Student: The target is a bacterial addiction module antidote protein, or possibly one domain of it, and the binder is a minibinder of 77 residues.

Target: MNSGTSRPHDEAVVEMLKADPEFANEYLAVALEQADQPGGQQALLAALRHIAEAQGMSAVAERAGMPRESLYRALSPRGNPTLKTWLAVLNATGLHLSVVRPH

Starting binder: MKSIEELLERLENGEGFEEALDEFIEQMKERLDGPSDGEALQKRLEKVRKSFPEATTEQDRREVIIFLKALYRRLTR

Folding the sequences together gives this model.
């Protein structure tokens, strides 16, 4: 059974992203850096979900060109979005990927 | 362990996670000793701190580490 209950840190992150939308840049950048660590791929998905929740899932879905339910499922804890979907959601939240070398 | 970089490394390694997180939060509170920004951040940090008994999976710990690292970068740029 899915409890549906938000964890306290999820709420704190979403509140931070609402209060400071530019925090999303740092949050996603660190999530990408950590993506190859234990739990990292799931945490990257959660980071994008928090960013989308902070902007409003319905608004993000509209900008991404997908039904709200499809966005919700794609970003859920058990989601596995395609690369196309992941990039569309990033773009809908105002973010772009770039590649840097650590130095 | 005093430096933020050392605390983040401890969080990465998972050894002494609760102690490292407590130290990290206290140091962040000290850096934000301004009246308005400090109060808002302290409330957010306290919510993160309260989540620790419930952050028992690798994913949950990773999420908290990511948040704290991002917060550090956001506040020090």
């Amino acid at each position: 059974m899915n409890s549906g209950t938000s964890r306290p840190h999820d709420e704190a992150v979403v509140e931070m992203l609402k209060a400071d939308p530019e925090f999303a840049n740092e949050y996603l950048a660190v999530a990408l850096e950590q993506a190859d660590q234990p739990g990292g791929q799931q945490a990257l998905l959660a980071a994008l979900r928090h960013i989308a929740e902070a902007q409003g899932m319905s608004a993000v879905a509209e900008r991404a060109g997908m039904p709200r339910e499809s966005l919700y499922r794609a970003l859920s804890p058990r989601g596995n979005p395609t690369l196309k979907t992941w990039l569309a959601v990033l773009n809908a939240t105002g973010l772009h990927l770039s590649v840097v070398r650590p130095h | 362990m005093k430096s933020i970089e050392e605390l983040l490394e401890r969080l990465e390694n998972g050894e002494g996670f609760e102690e490292a997180l407590d130290e990290f939060i206290e140091q962040m509170k000290e850096r934000l000793d301004g009246p308005s920004d400090g109060e808002a951040l302290q409330k957010r940090l306290e919510k993160v701190r309260k989540s620790f008994p419930e952050a028992t999976t690798e994913q949950d710990r990773r999420e908290v580490i990511i948040f704290l690292k991002a917060l550090y970068r956001r506040l020090t740029r």

Where do they meet?

Tutor: The site is mostly helical, running from the target's R7 to A46, and the binder covers it mainly with helices 3 and 4. All structures and binding effects here are computed by a prediction model, not measured.

Student: Taking the starting design as the incumbent, what does K47R+I66T do?

Tutor: Computed binding stays level, and the incumbent remains. In binder helix 3, arginine keeps lysine's salt bridge to the target's E15 but leaves A12. In helix 4, the smaller threonine still meets the target's Y27, V30 and A31, though not Q34. Preserving the main contacts probably explains the tolerance.

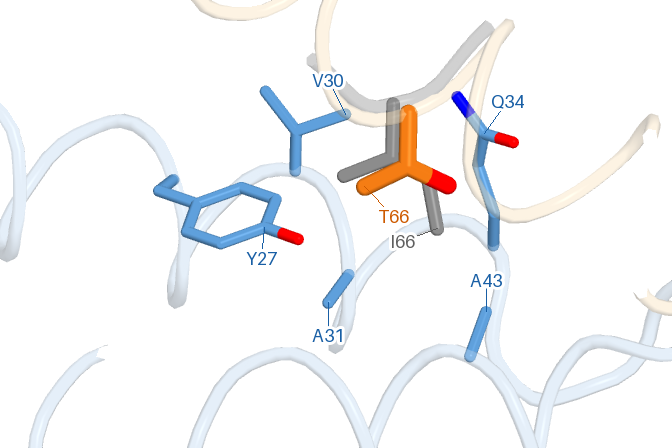
I66T beside the target's Y27, V30, A31, Q34 and A43, with the old side chain gray, the new one orange and target residues blue. Dashes in these pictures mark polar contacts in a single prediction; the discussion ignores those that don't recur across predictions.

Student: What about S51T?

Tutor: It gives a predicted gain and becomes the incumbent. Like serine, this helix 3 threonine lies against the target's P8 and H9, where its extra methyl may fit more snugly. The binder's F52 also picks up H9 and its F67 reaches Y27, so the benefit may be partly indirect.

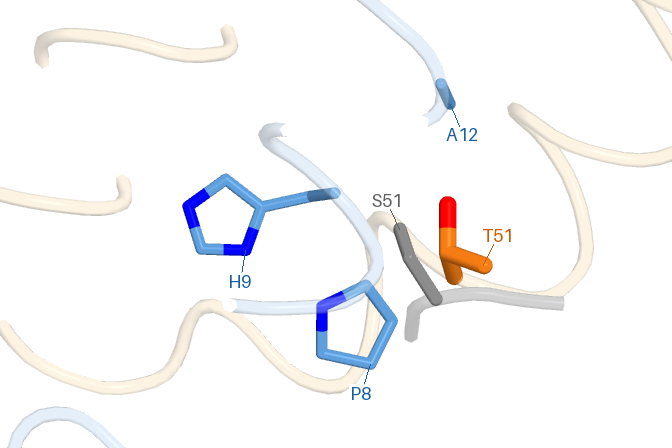
S51T with the target's P8, H9 and A12, the old binder overlaid on the new pose.

Student: And P35R+R74Y?

Tutor: The modelled interaction gets stronger, and both replacements are carried forward. Loop position 35 has no lasting target contact either way. In helix 4, tyrosine trades arginine's salt bridges with the target's D20 and E22 for a hydrogen bond to D20 and packing across D20, E22, F23 and E26. That ring is the likelier contributor, though the pair is not separated.

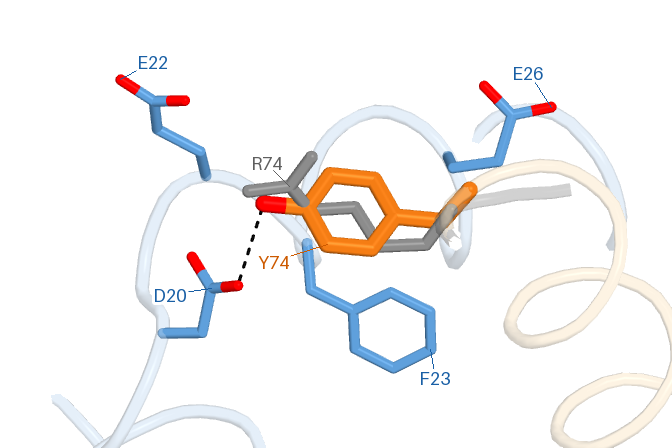
R74Y with the target's D20, E22, F23 and E26.

Student: How does K47Y+E63K fare?

Tutor: There is no appreciable predicted change, so it is not kept. Tyrosine gives up the salt bridge to the target's E15 but hydrogen-bonds to E11. In helix 4, glutamate at 63 pairs with the target's R7 while sitting near the like-charged D10, and lysine reverses that arrangement. Either charge seems to meet both attraction and repulsion.

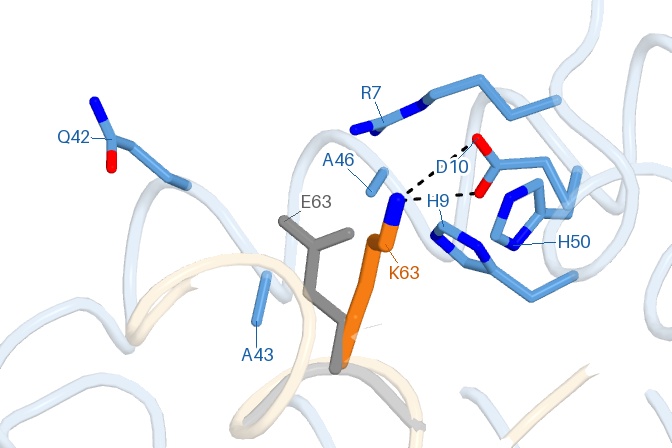
E63K among the target's R7, H9, D10, Q42, A43, A46 and H50.

Student: What happens with A70K+L71I?

Tutor: The predicted loss is large, and the mutant is discarded. No reliable pose emerges, so its contacts are unknown. In the incumbent's helix 4, A70 nestles among the target's F23, E26, Y27 and V30, while L71 touches F23. A long, charged lysine plausibly cannot fit where alanine does, but isoleucine's share is not isolated.

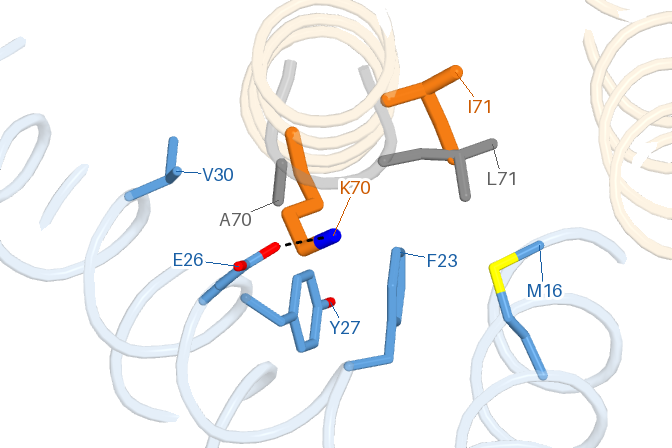
A70K and L71I with the target's M16, F23, E26, Y27 and V30.

Student: And L71R alone?

Tutor: Computed binding is essentially unchanged, and the incumbent stands. Arginine keeps leucine's contact with the target's F23 and adds M16. Its hydrocarbon stem may stand in for leucine, suggesting that this position has room for a long side chain.

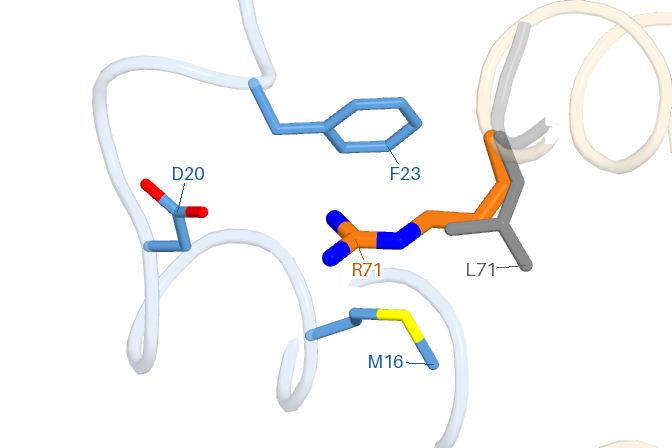
L71R near the target's M16, D20 and F23.

Student: What comes of T51A+V64A+Y74R?

Tutor: The modelled interface deteriorates, so none is adopted. Alanine at 51 keeps the target's P8 but loses H9, and alanine at 64, in helix 4, loses H9 too. Arginine at 74 regains a salt bridge to D20 but lacks tyrosine's packing on D20 and E22. Thinner packing at both ends of the site could explain this, without singling out one replacement.

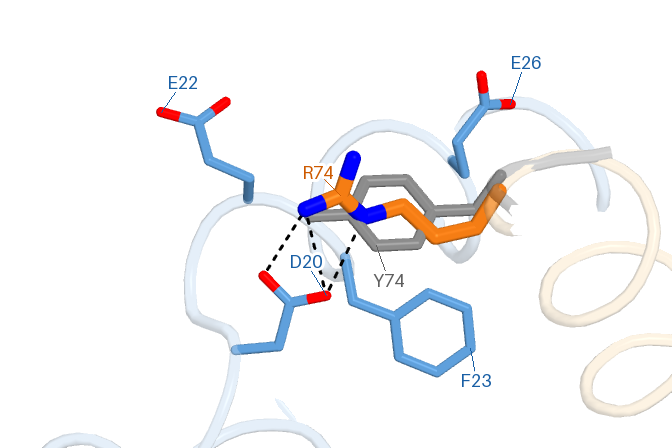
Y74R facing the target's D20, E22, F23 and E26.

Student: How about F52A+A55V+D60E?

Tutor: This is predicted to destabilize the complex and is set aside. Removing the helix 3 phenylalanine forfeits contact with the target's H9 and V13. Valine in the following loop misses H9, which alanine touches. Glutamate at 60, in helix 4, retains the salt bridge to R7 but also leaves H9. The common thread appears to be uncovering that histidine.

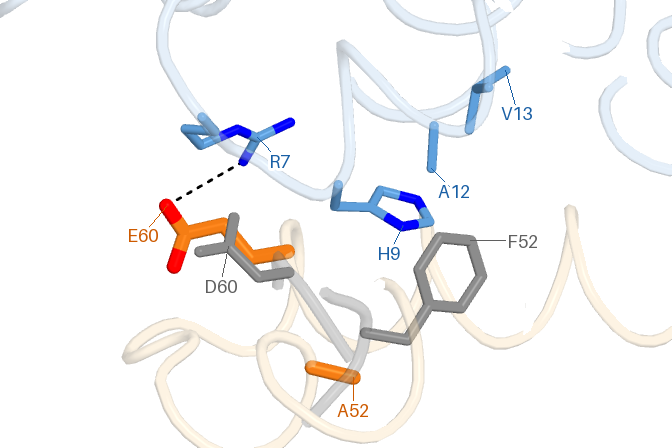
D60E and F52A with the target's R7, H9, A12 and V13.

Student: What does R44H do?

Tutor: Computed binding goes down, and the incumbent stays. The helix 3 arginine lies along the target's E15 and M16, whereas histidine touches A12 and E15. The binder's F52 also comes away from H9 and V13, so the ring may disturb how this helix sits.

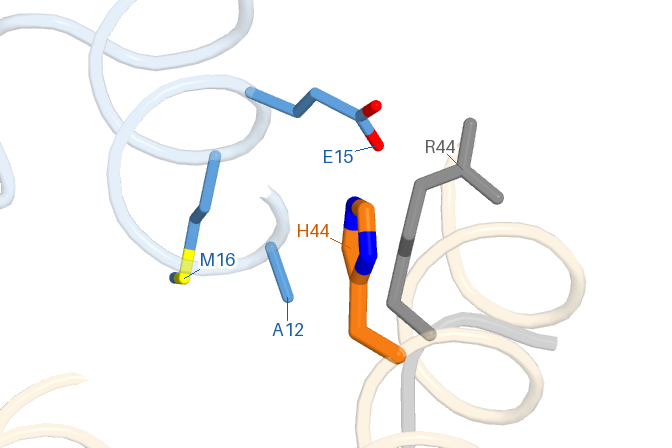
R44H with the target's A12, E15 and M16, the old binder overlaid on the new pose.

Student: And A40Q+E54T+L71V?

Tutor: The modelled interface improves, making this the incumbent. In helix 3, glutamine reaches the target's A19, which alanine does not, and threonine at 54 only grazes P8 and H9. Valine at 71 preserves the contact with F23. The binder's R44 also gains A19 and a salt bridge to E15. Better coverage there may help, but the credit cannot be divided.

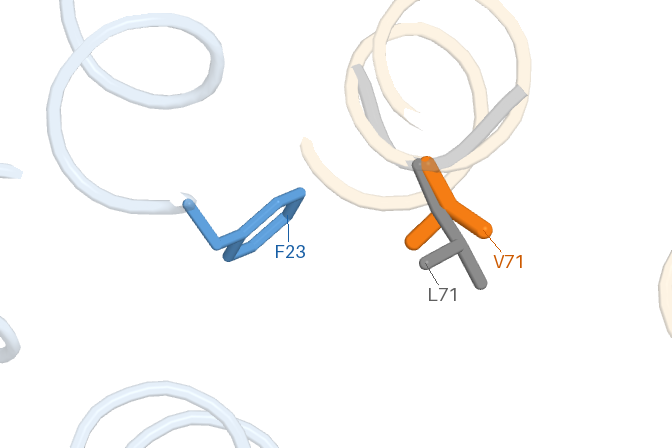
L71V beside the target's F23.

Student: What is the effect of R62K?

Tutor: The modelled interaction holds steady, so arginine stays. Both residues, early in helix 4, hydrogen-bond to the backbone of the target's P38 and rest against P38 and G39. Either long donor apparently serves this loop.

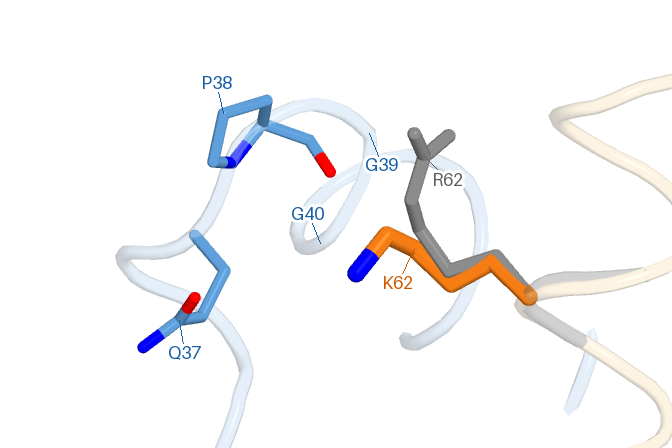
R62K at the target's Q37, P38, G39 and G40.

Student: What about D60E+Y72N+R77Q?

Tutor: It brings neither a predicted gain nor a loss, and is not retained. Here glutamate keeps both of aspartate's contacts, the salt bridge to the target's R7 and the packing on H9. Position 72 in helix 4 and position 77 at the tail make no persistent target contact before or after, which fits the outcome.

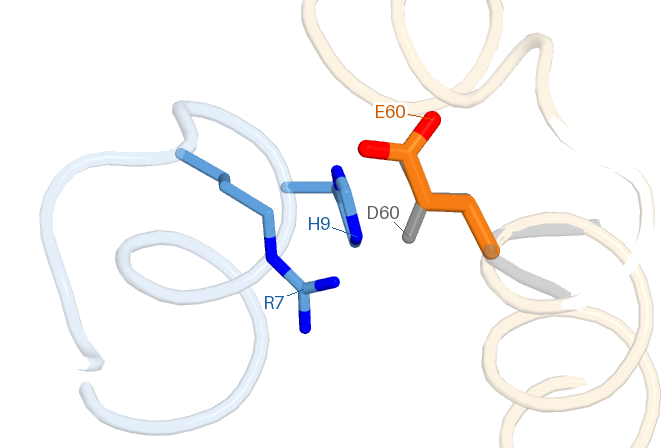
D60E with the target's R7 and H9.

Student: And R44S+R62K?

Tutor: Computed binding barely moves, leaving the incumbent in place. Serine touches the target's M16 but gives up E15 and A19, while lysine maintains the hydrogen bond to the P38 backbone. The binder's V71 gains M16, perhaps compensating. The salt bridge from 44 thus looks dispensable here.

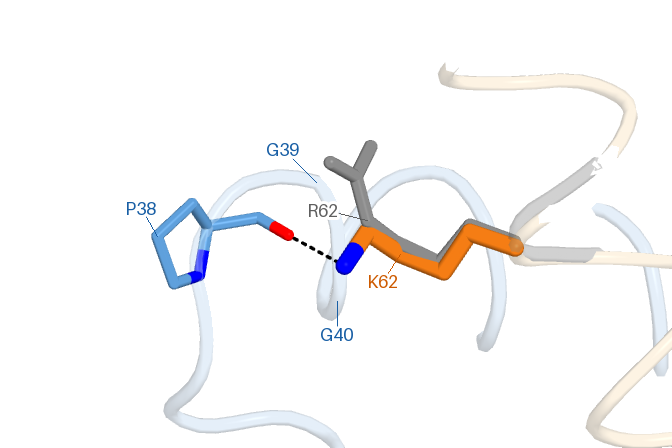
R62K beside the target's P38, G39 and G40.

Student: What does R44S+D60E give?

Tutor: A predicted loss, and it is dropped. Serine now hydrogen-bonds to the backbone of the target's A12, with arginine's contacts to E15, M16 and A19 gone. Glutamate merely brushes R7, without the salt bridge or the H9 contact. Each replacement is tolerated in another mutant, so weakening both spots together may be the trouble.

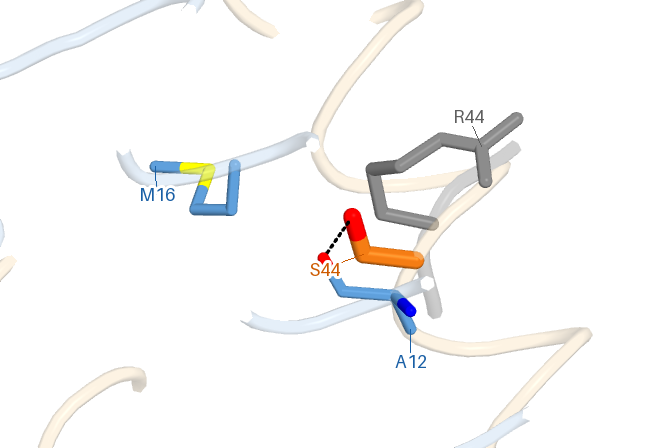
R44S with the target's A12 and M16, the old binder overlaid on the new pose.

Student: How does E63N compare?

Tutor: Predicted binding is about the same, and glutamate is retained. Asparagine still touches the target's A43 but sheds both the salt bridge to R7 and the repulsion from D10. These plausibly cancel, consistent with the earlier charge reversal.

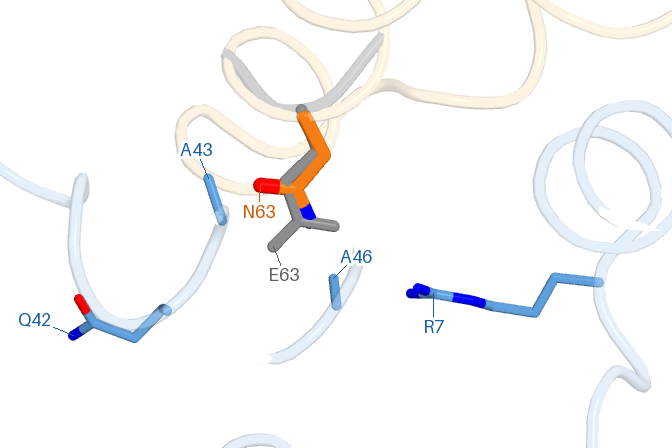
E63N near the target's R7, Q42, A43 and A46.

Student: What happens with R62K+R73K?

Tutor: The modelled interface is comparable, so the incumbent continues. Lysine at 62 keeps the hydrogen bond to the target's P38 backbone but loses its packing. Late in helix 4, lysine at 73 preserves the salt bridge to E33 and still touches E26, while losing V30 and the charge pairing with E26. The remaining polar links seem sufficient.

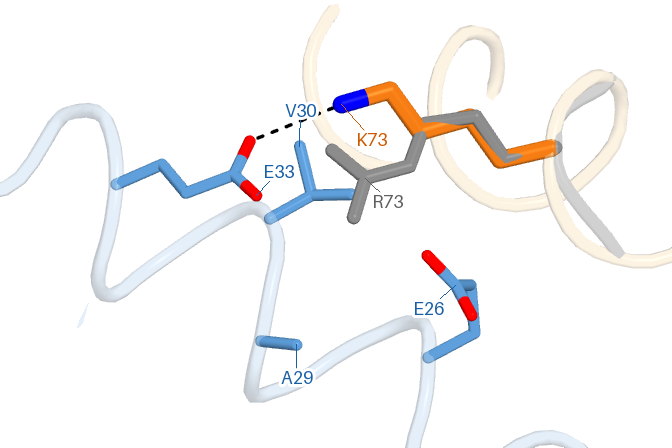
R73K with the target's E26, A29, V30 and E33.

Student: And K69Y?

Tutor: The modelled interaction gets weaker, and lysine stays. This helix 4 lysine only skims the target's V30 and Q34, whereas tyrosine settles against V30. Elsewhere, the binder's Q40 loses A19 and its R44 loses packing on E15. The local contacts do not explain the decline, though a shift of the binder might.

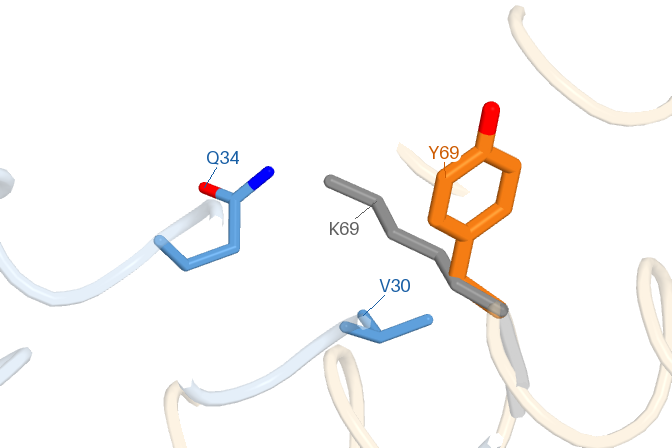
K69Y beside the target's V30 and Q34.

Student: What about A55E+F67M?

Tutor: Computed binding goes down sharply, and the mutant is rejected. Glutamate in the loop loses alanine's contact with the target's H9. In helix 4, phenylalanine spans V13, M16, F23 and Y27, and methionine misses M16. Several helix 3 contacts vanish too. A flexible chain may fill this hydrophobic patch less well than a ring, although either replacement could be responsible.

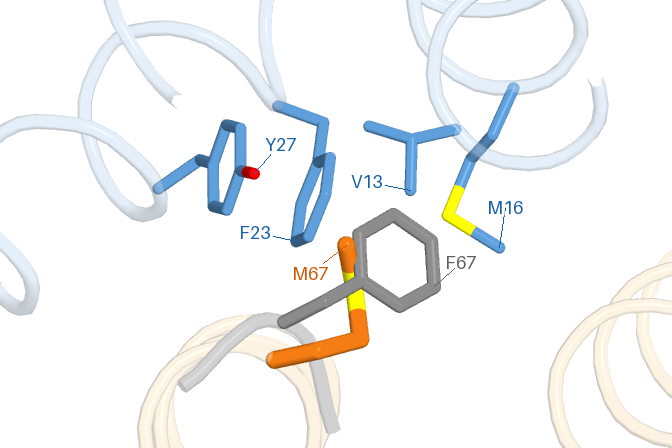
F67M among the target's V13, M16, F23 and Y27.

Student: Which design comes out best overall?

Tutor: The one carrying P35R+A40Q+S51T+E54T+L71V+R74Y, with a large predicted gain over the start and a confidently modelled interface.

Final binder: MKSIEELLERLENGEGFEEALDEFIEQMKERLDGRSDGEQLQKRLEKVRKTFPTATTEQDRREVIIFLKAVYRYLTR

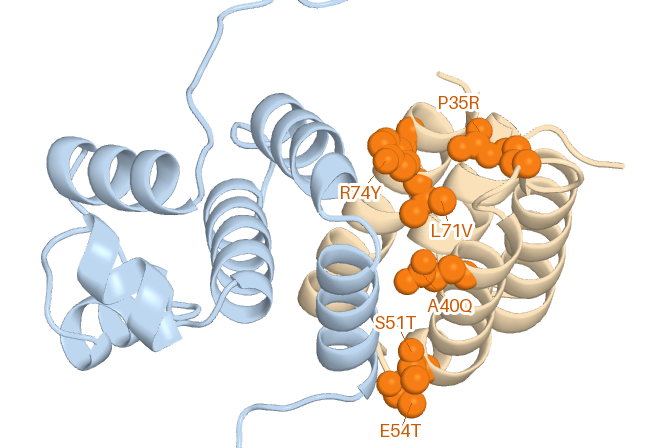
The whole final complex, with the target pale blue, the binder pale orange and side chains that differ from the start as orange spheres.

Student: So what does this target want from a binder?

Tutor: The predictions favor a nonpolar core on binder helix 4, with phenylalanine at 67 over the target's V13, M16, F23 and Y27, and a small alanine at 70. Beside it, they favor tyrosine at 74, across the target's D20, E22, F23 and E26. Toward the other end, they favor threonine at 51 against P8, with the binder's F52, A55, D60 and V64 surrounding H9. Apart from threonine at 51, these preferences rest on combined replacements.

Around the edge, the favored design has glutamine at 40 reaching the target's A19, arginine at 44 along E15 and M16, an acid at 60 for R7, and positive side chains at 62 and 73 for the P38 backbone and E33. Positions 47, 63, 66 and 71 allow some variety.

The predictions argue against histidine at 44, tyrosine at 69, and losing the contacts of 44 and 60 together. They also disfavor uncovering the target's H9 and, most strongly, the mutants that crowd position 70 or remove the ring at 67.